# Shaping a helical minibinder against a PadR family regulator

The target is a bacterial transcriptional regulator of the PadR family.

Target sequence: MPKGESLGEFEHLVLLAVLRLGPDSYGMRVRREIAERTGRDVTIGAVYATLDRLAAKGLVTSTLSDPTPERGGRAKRSFRLTGAGSEALNRAQHDLASMVEGLVIPDPGAAR

The starting minibinder has 73 residues: SPDDEIDELFTRLMEAAEEFARRHPEGPSRREIKRQVRRFDRAKGRIERLAGQEVRGLATALLLVALALRRAA

Structure prediction before any mutation:
Amino acid sequence: MPKGESLGEFEHLVLLAVLRLGPDSYGMRVRREIAERTGRDVTIGAVYATLDRLAAKGLVTSTLSDPTPERGGRAKRSFRLTGAGSEALNRAQHDLASMVEGLVIPDPGAAR
Amino acid sequence: SPDDEIDELFTRLMEAAEEFARRHPEGPSRREIKRQVRRFDRAKGRIERLAGQEVRGLATALLLVALALRRAA
């Protein structure tokens, strides 16, 4: 069985999207948030699979919306970070900040 | 809306995966795993019709979550 690992790049983006959306972090909203902010082609399957993996790792938890008579009893899951999820995100952000300290990423044209 | 329907279907599939894990506290048999995979594959088709796009790997991902939940317990 694989050991617990650091965040994958897409897992990192999904955690950030969950944090940004707060109580509105339904899977299709998470998909849209990442696609719009990054320009990536984000598939429906990738988002749901990643949310499932993050939940299995204990990095997010989900809640069901309560059905109401006005909505015909439809429930949806939204997600939120756990304490472990927040810690993993903070570690990833700290690691990236450490590696970029003092760097200027060259402009593709400036290398001439 | 189609997005709401997809989120609702996914919610039901996640609940099914969690119930599957609860029903098999000592681990599912191979036969039980095969049966659950077939059920998830059928539900994938409904999501694809609603989304108007292919949804690769959903059945496998949901099975992996169910097995991971059993292992984590």

Nothing here has been measured: the structures and all effects on binding are a model's predictions.

The binder lies on the target mainly through helix 1. Its Asp3 and Asp4 form salt bridges with target Arg32 and Lys76, while Asp7 hydrogen-bonds to target Tyr48 and the backbone of Gly27 and Met28. Binder Ile6, Phe10, Thr11 and Met14 cover a strip running from target Met28 past Tyr48 to Arg77. Helix 2 and the following loop reach target Ile44, and helix 3 rests against target Asp52. Each variant is compared with the reference, the best design so far.

## 1. D3M/Q53I

Binder Asp3 touches target Met28 and pairs with Arg32, while the binder's loop residue Gln53 rests on target Ile44. In the model, D3M/Q53I worsens binding greatly. No reliable pose emerges. Losing the salt bridge may contribute, although either replacement could be responsible.

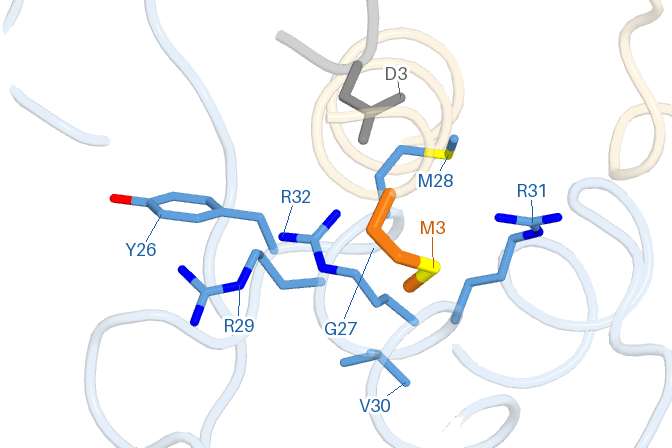
D3M overlaid on the reference pose, with the old side chain gray, the new one orange and target residues, including Met28 and Arg32, blue. Dashes in these pictures mark polar contacts in a single prediction; the text counts only contacts that most of the models share.

## 2. L9F/R56N

Neither Leu9 in helix 1 nor Arg56 in the binder's loop touches the target consistently. Our calculations indicate that L9F/R56N favors complex formation, and it becomes the reference. The new side chains also lack steady contacts, though binder Met14 gains one with target Asp52 as a few others lapse. Any benefit is probably indirect.

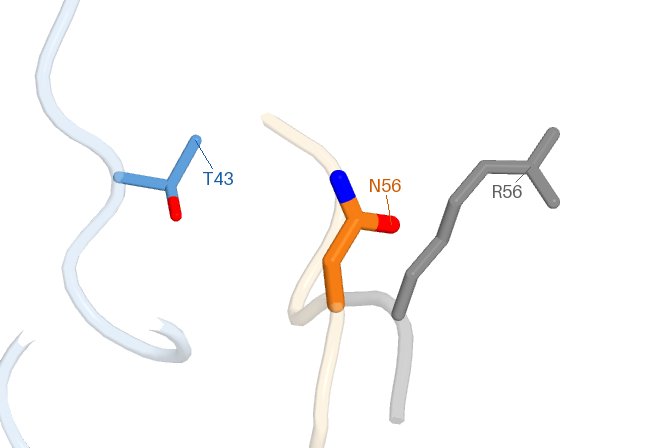
R56N with target Thr43.

## 3. E5D/E54M

Glu5 in binder helix 1 lies against target Arg74, while loop residue Glu54 has no steady partner. E5D/E54M behaves as a severely compromised binder in the prediction. Asp5 forms a salt bridge with Arg74, but the pose shifts and binder Gln53 loses its contact with target Thr43 and its hydrogen bond to Ile44, which may outweigh the gain.

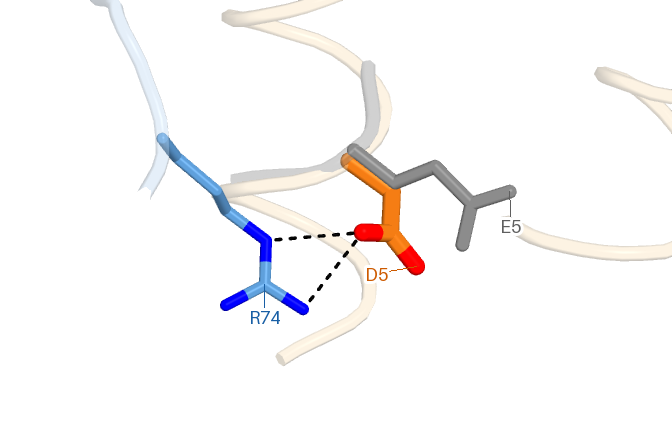
E5D with target Arg74.

## 4. E8D/M14Q

In helix 1, binder Glu8 pairs with target Arg74, and Met14 nestles among target Tyr48, Asp52, Arg77 and Phe79. E8D/M14Q leaves the predicted hold far looser than the reference's. Asp8 touches Arg74 without the salt bridge, and Gln14 only grazes Asp52 and Arg77. The shorter acid, the more polar residue at 14, or both could be at fault.

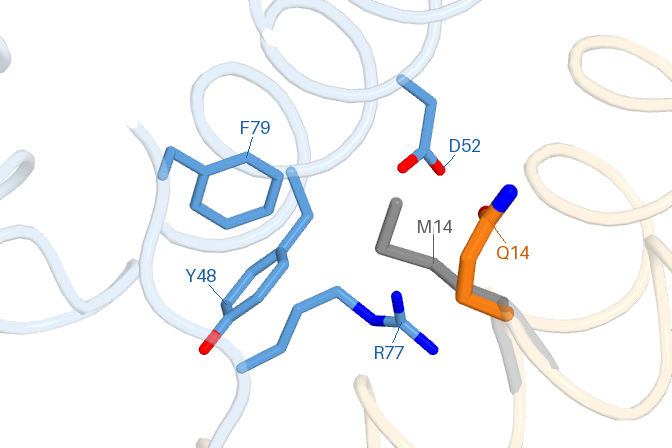
M14Q with target Tyr48, Asp52, Arg77 and Phe79.

## 5. E18I/G57L/L62Y

Binder Glu18 in helix 1 pairs with target Arg77, whereas Gly57 and Leu62 in helix 3 have no steady contacts. E18I/G57L/L62Y is predicted to improve binding, and all three replacements carry forward. None engages the target, but the pose shifts: binder Glu15 takes over Arg77, and the Ala51 backbone hydrogen-bonds to target Arg31. Replacing glycine might also steady helix 3, though the contributions cannot be separated.

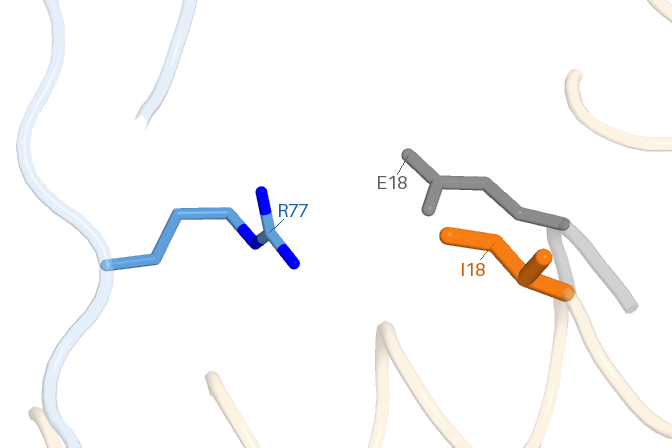
E18I with target Arg77.

## 6. A51S/Q53R

Ala51 in binder helix 2 bonds to target Arg31, while Gln53 touches target Thr43 and hydrogen-bonds to the backbone of Val42 and Ile44. By our calculations, A51S/Q53R strongly disfavors the complex. Both positions disengage, the pose shifts and helix 3 trades contacts. Arginine may be a poor substitute for an amide that can both donate and accept hydrogen bonds.

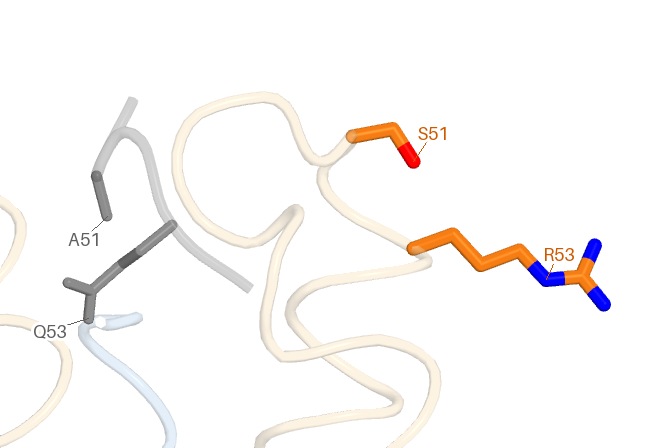
A51S/Q53R with the reference binder overlaid on the new pose and no target residue near enough to draw.

## 7. E8D/M14P

Binder Glu8 now leans on target Arg74 and Lys76, and Met14 keeps its niche by target Tyr48 and Phe79. E8D/M14P is modelled as a much poorer binder. Asp8 keeps Arg74 and bonds to the target's Ala75 backbone, while Pro14 just brushes target Arg77. Binder Glu15 loses its salt bridge. The contacts do not single out a cause.

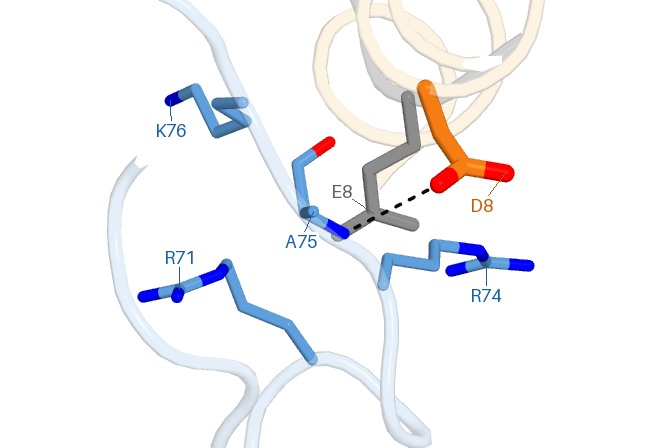
E8D with target Arg71, Arg74, Ala75 and Lys76.

## 8. M14P/T60S

Binder Met14 occupies the same niche, and Thr60 in helix 3 skims target Gly45. M14P/T60S leaves the computed grip much looser. Neither new residue keeps a steady contact, and the binder shifts. That repositioning may matter more than losing the methionine itself.

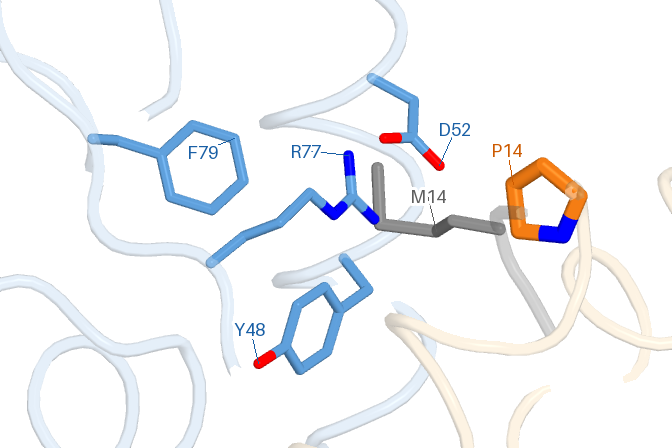
M14P with target Tyr48, Asp52, Arg77 and Phe79.

## 9. I6T/M14P

Binder Ile6 sits on target Met28, two helical turns before Met14 meets target Tyr48 and Phe79. I6T/M14P is expected to worsen binding sharply. The model cannot place this variant confidently, perhaps because helix 1 gives up two hydrophobic contact points at once.

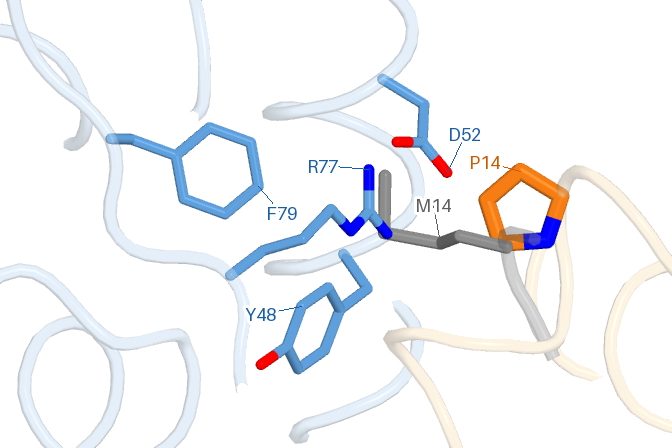
M14P alongside target Tyr48, Asp52, Arg77 and Phe79.

## 10. D7E/L63R

Binder Asp7 hydrogen-bonds to target Tyr48 and the Met28 backbone, while Leu63 in helix 3 covers target Ala49. Our calculations indicate that D7E/L63R heavily disfavors complex formation. No dependable pose remains. Glutamate may overshoot aspartate's hydrogen-bond geometry, and arginine may suit the nonpolar spot poorly.

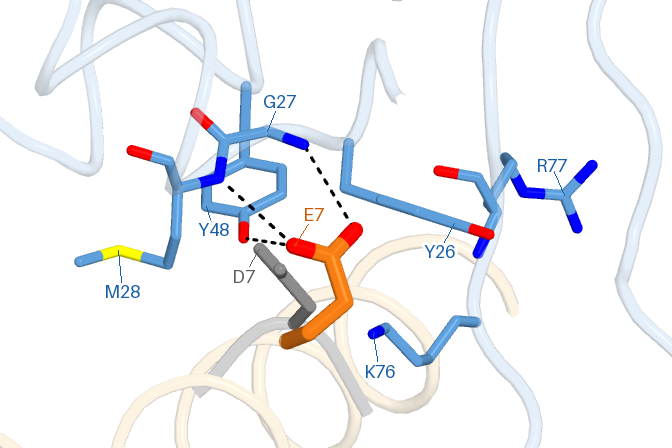
D7E with target Gly27, Met28, Tyr48 and Lys76.

## 11. E8D/R39E

Binder Glu8 contacts target Arg74 and Lys76, while Arg39 in helix 2 has no lasting contact. E8D/R39E behaves in the model as a badly weakened binder. Asp8 again bonds to the target's Ala75 backbone, and Glu39 finds no partner. Binder Phe10 and Met14 lose some packing, so the shorter acid may pull helix 1 askew, although the charge reversal could also matter.

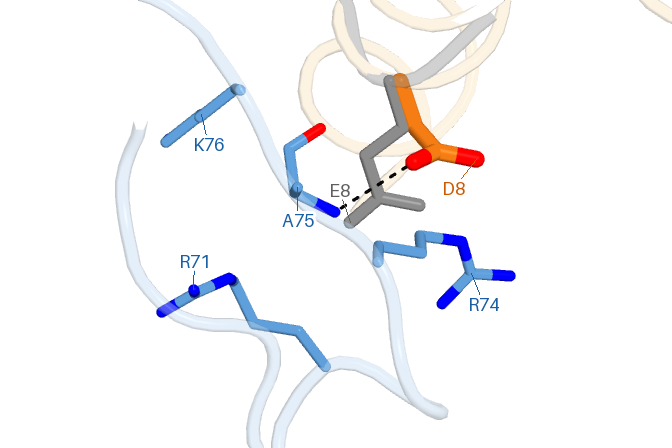
E8D alongside target Arg74, Ala75 and Lys76.

## 12. I6F/Q53Y

Binder Ile6 touches target Met28, and Gln53 bonds to the target backbone at Val42 and Ile44. I6F/Q53Y leaves the predicted hold far weaker. There is no trustworthy pose to inspect, but either ring could crowd its site, and tyrosine is unlikely to reproduce the amide's bonds.

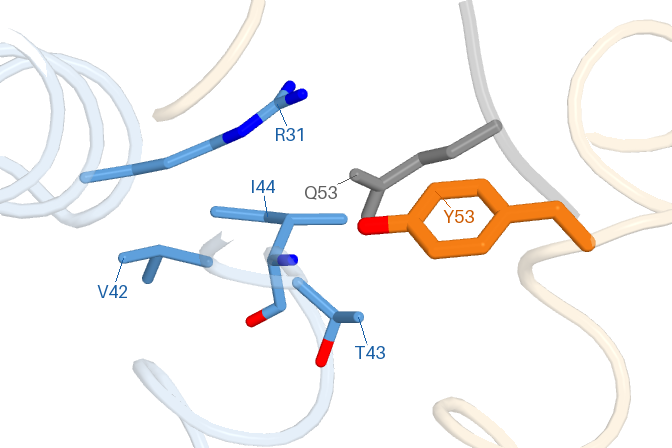
Q53Y overlaid on the reference pose, with target Arg31, Val42, Thr43 and Ile44.

## 13. R12E/L64Y

Arg12 in binder helix 1 sits near the like charge of target Arg74, and Leu64 in helix 3 touches target Asp52. R12E/L64Y is predicted to worsen binding. Yet Glu12 forms a salt bridge with Arg74, and Tyr64 reaches target Tyr48 as well as Asp52. These attractive-looking contacts do not explain the result.

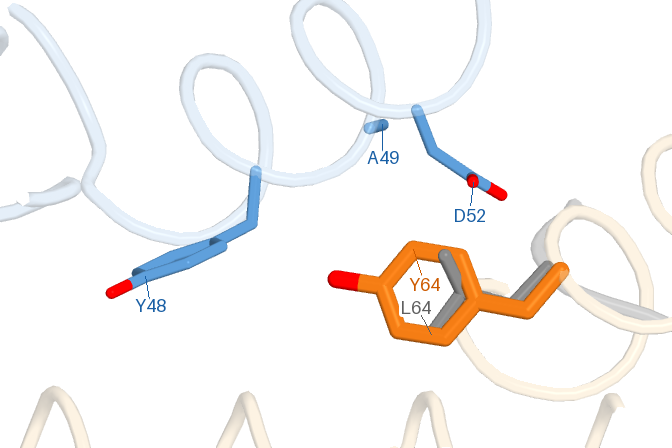
L64Y with target Tyr48, Ala49 and Asp52.

## 14. D7M/E8W

Binder Asp7 bonds to target Met28 and Tyr48, while Glu8 lies along target Arg74 and Lys76. The calculations have D7M/E8W strongly disfavoring the complex. No convincing pose is found, plausibly because methionine cannot supply aspartate's hydrogen bonds and two acids disappear beside a basic loop.

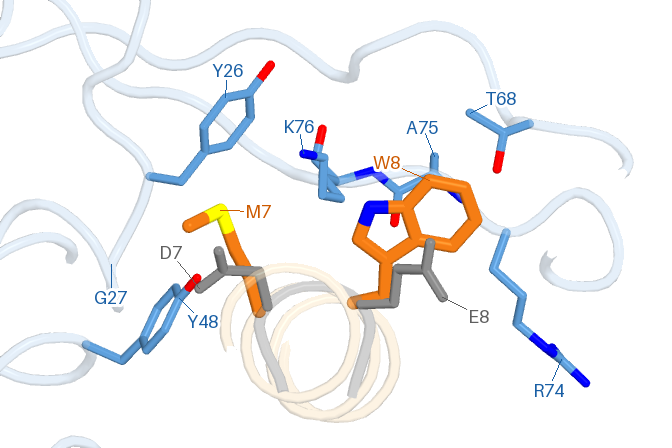
D7M/E8W overlaid on the reference pose, with target Gly27, Tyr48, Arg74 and Lys76.

## 15. M14P/Q36F

Binder Met14 contacts target Tyr48, Asp52, Arg77 and Phe79, while Gln36 in helix 2 has no steady partner. M14P/Q36F is modelled as an improved binder and becomes the reference. Pro14 only grazes Asp52 and Arg77, and Phe36 stays unengaged. Elsewhere, binder Ile6 regains target Ile44, Thr11 reaches target Ala75, and the Phe10 backbone bonds to target Arg77. Proline may reshape helix 1, but since it fares badly in three other pairings, the gain seems to depend on its partner.

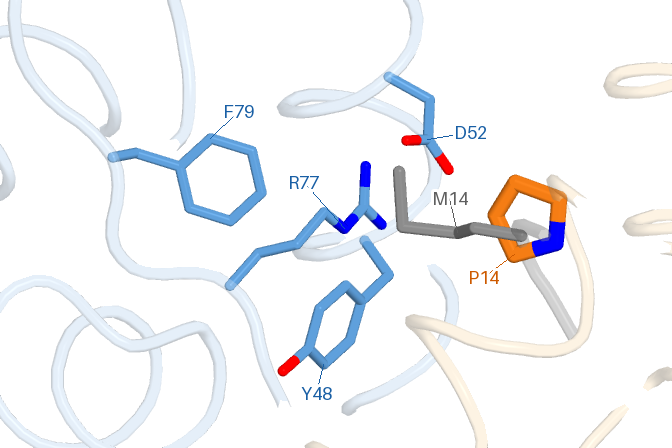
M14P shown with target Tyr48, Asp52, Arg77 and Phe79.

## 16. E8D/E26R

Binder Glu8 now only skims target Ala75 and Lys76, and Glu26 in a binder loop has no steady contact. E8D/E26R leaves the computed hold looser than the reference's. Asp8 touches target Arg74 and bonds to the Ala75 backbone, while Arg26 stays unengaged. Binder Thr11 loses Ala75, suggesting that the new bond costs useful packing.

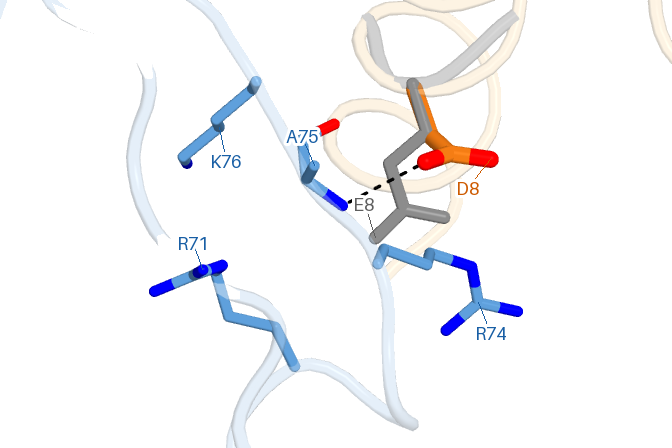
E8D shown with target Arg71, Arg74, Ala75 and Lys76.

## What the target asks of a binder

The best design is variant 15, carrying L9F/M14P/E18I/Q36F/R56N/G57L/L62Y. It has a confidently modelled interface and is predicted to bind far better than the start.

Final sequence: SPDDEIDEFFTRLPEAAIEFARRHPEGPSRREIKRFVRRFDRAKGRIERLAGQEVNLLATAYLLVALALRRAA

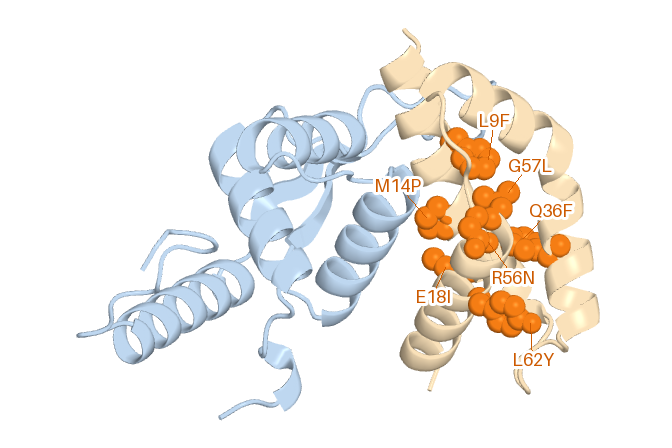
The final complex, with the target pale blue, the binder pale orange and side chains that differ from the start as orange spheres.

The predictions favor an acidic start to helix 1: Asp3 and Asp4 for target Arg32 and Lys76, and a short Asp7 for target Tyr48 and the Met28 backbone. Hydrophobic Ile6 and Phe10 cover target Met28, Ile44 and Tyr48. Polar Thr11 and Gln53 bond to the target backbone at Arg77 and Ile44, respectively. In helix 3, Leu63, Leu64 and Leu67 supply aliphatic packing along the target helix from Ala49 to Ala56.

The modelled gains come mostly from replacements outside these contacts. Every variant that replaces binder Asp3, Ile6, Asp7, Gln53, Leu63 or Leu64, or shortens Glu8 to aspartate, fares worse, though none of these changes is tested alone. The predictions therefore favor preserving this core, treating proline at position 14 as context-dependent, and not relying on an extra salt bridge to target Arg74.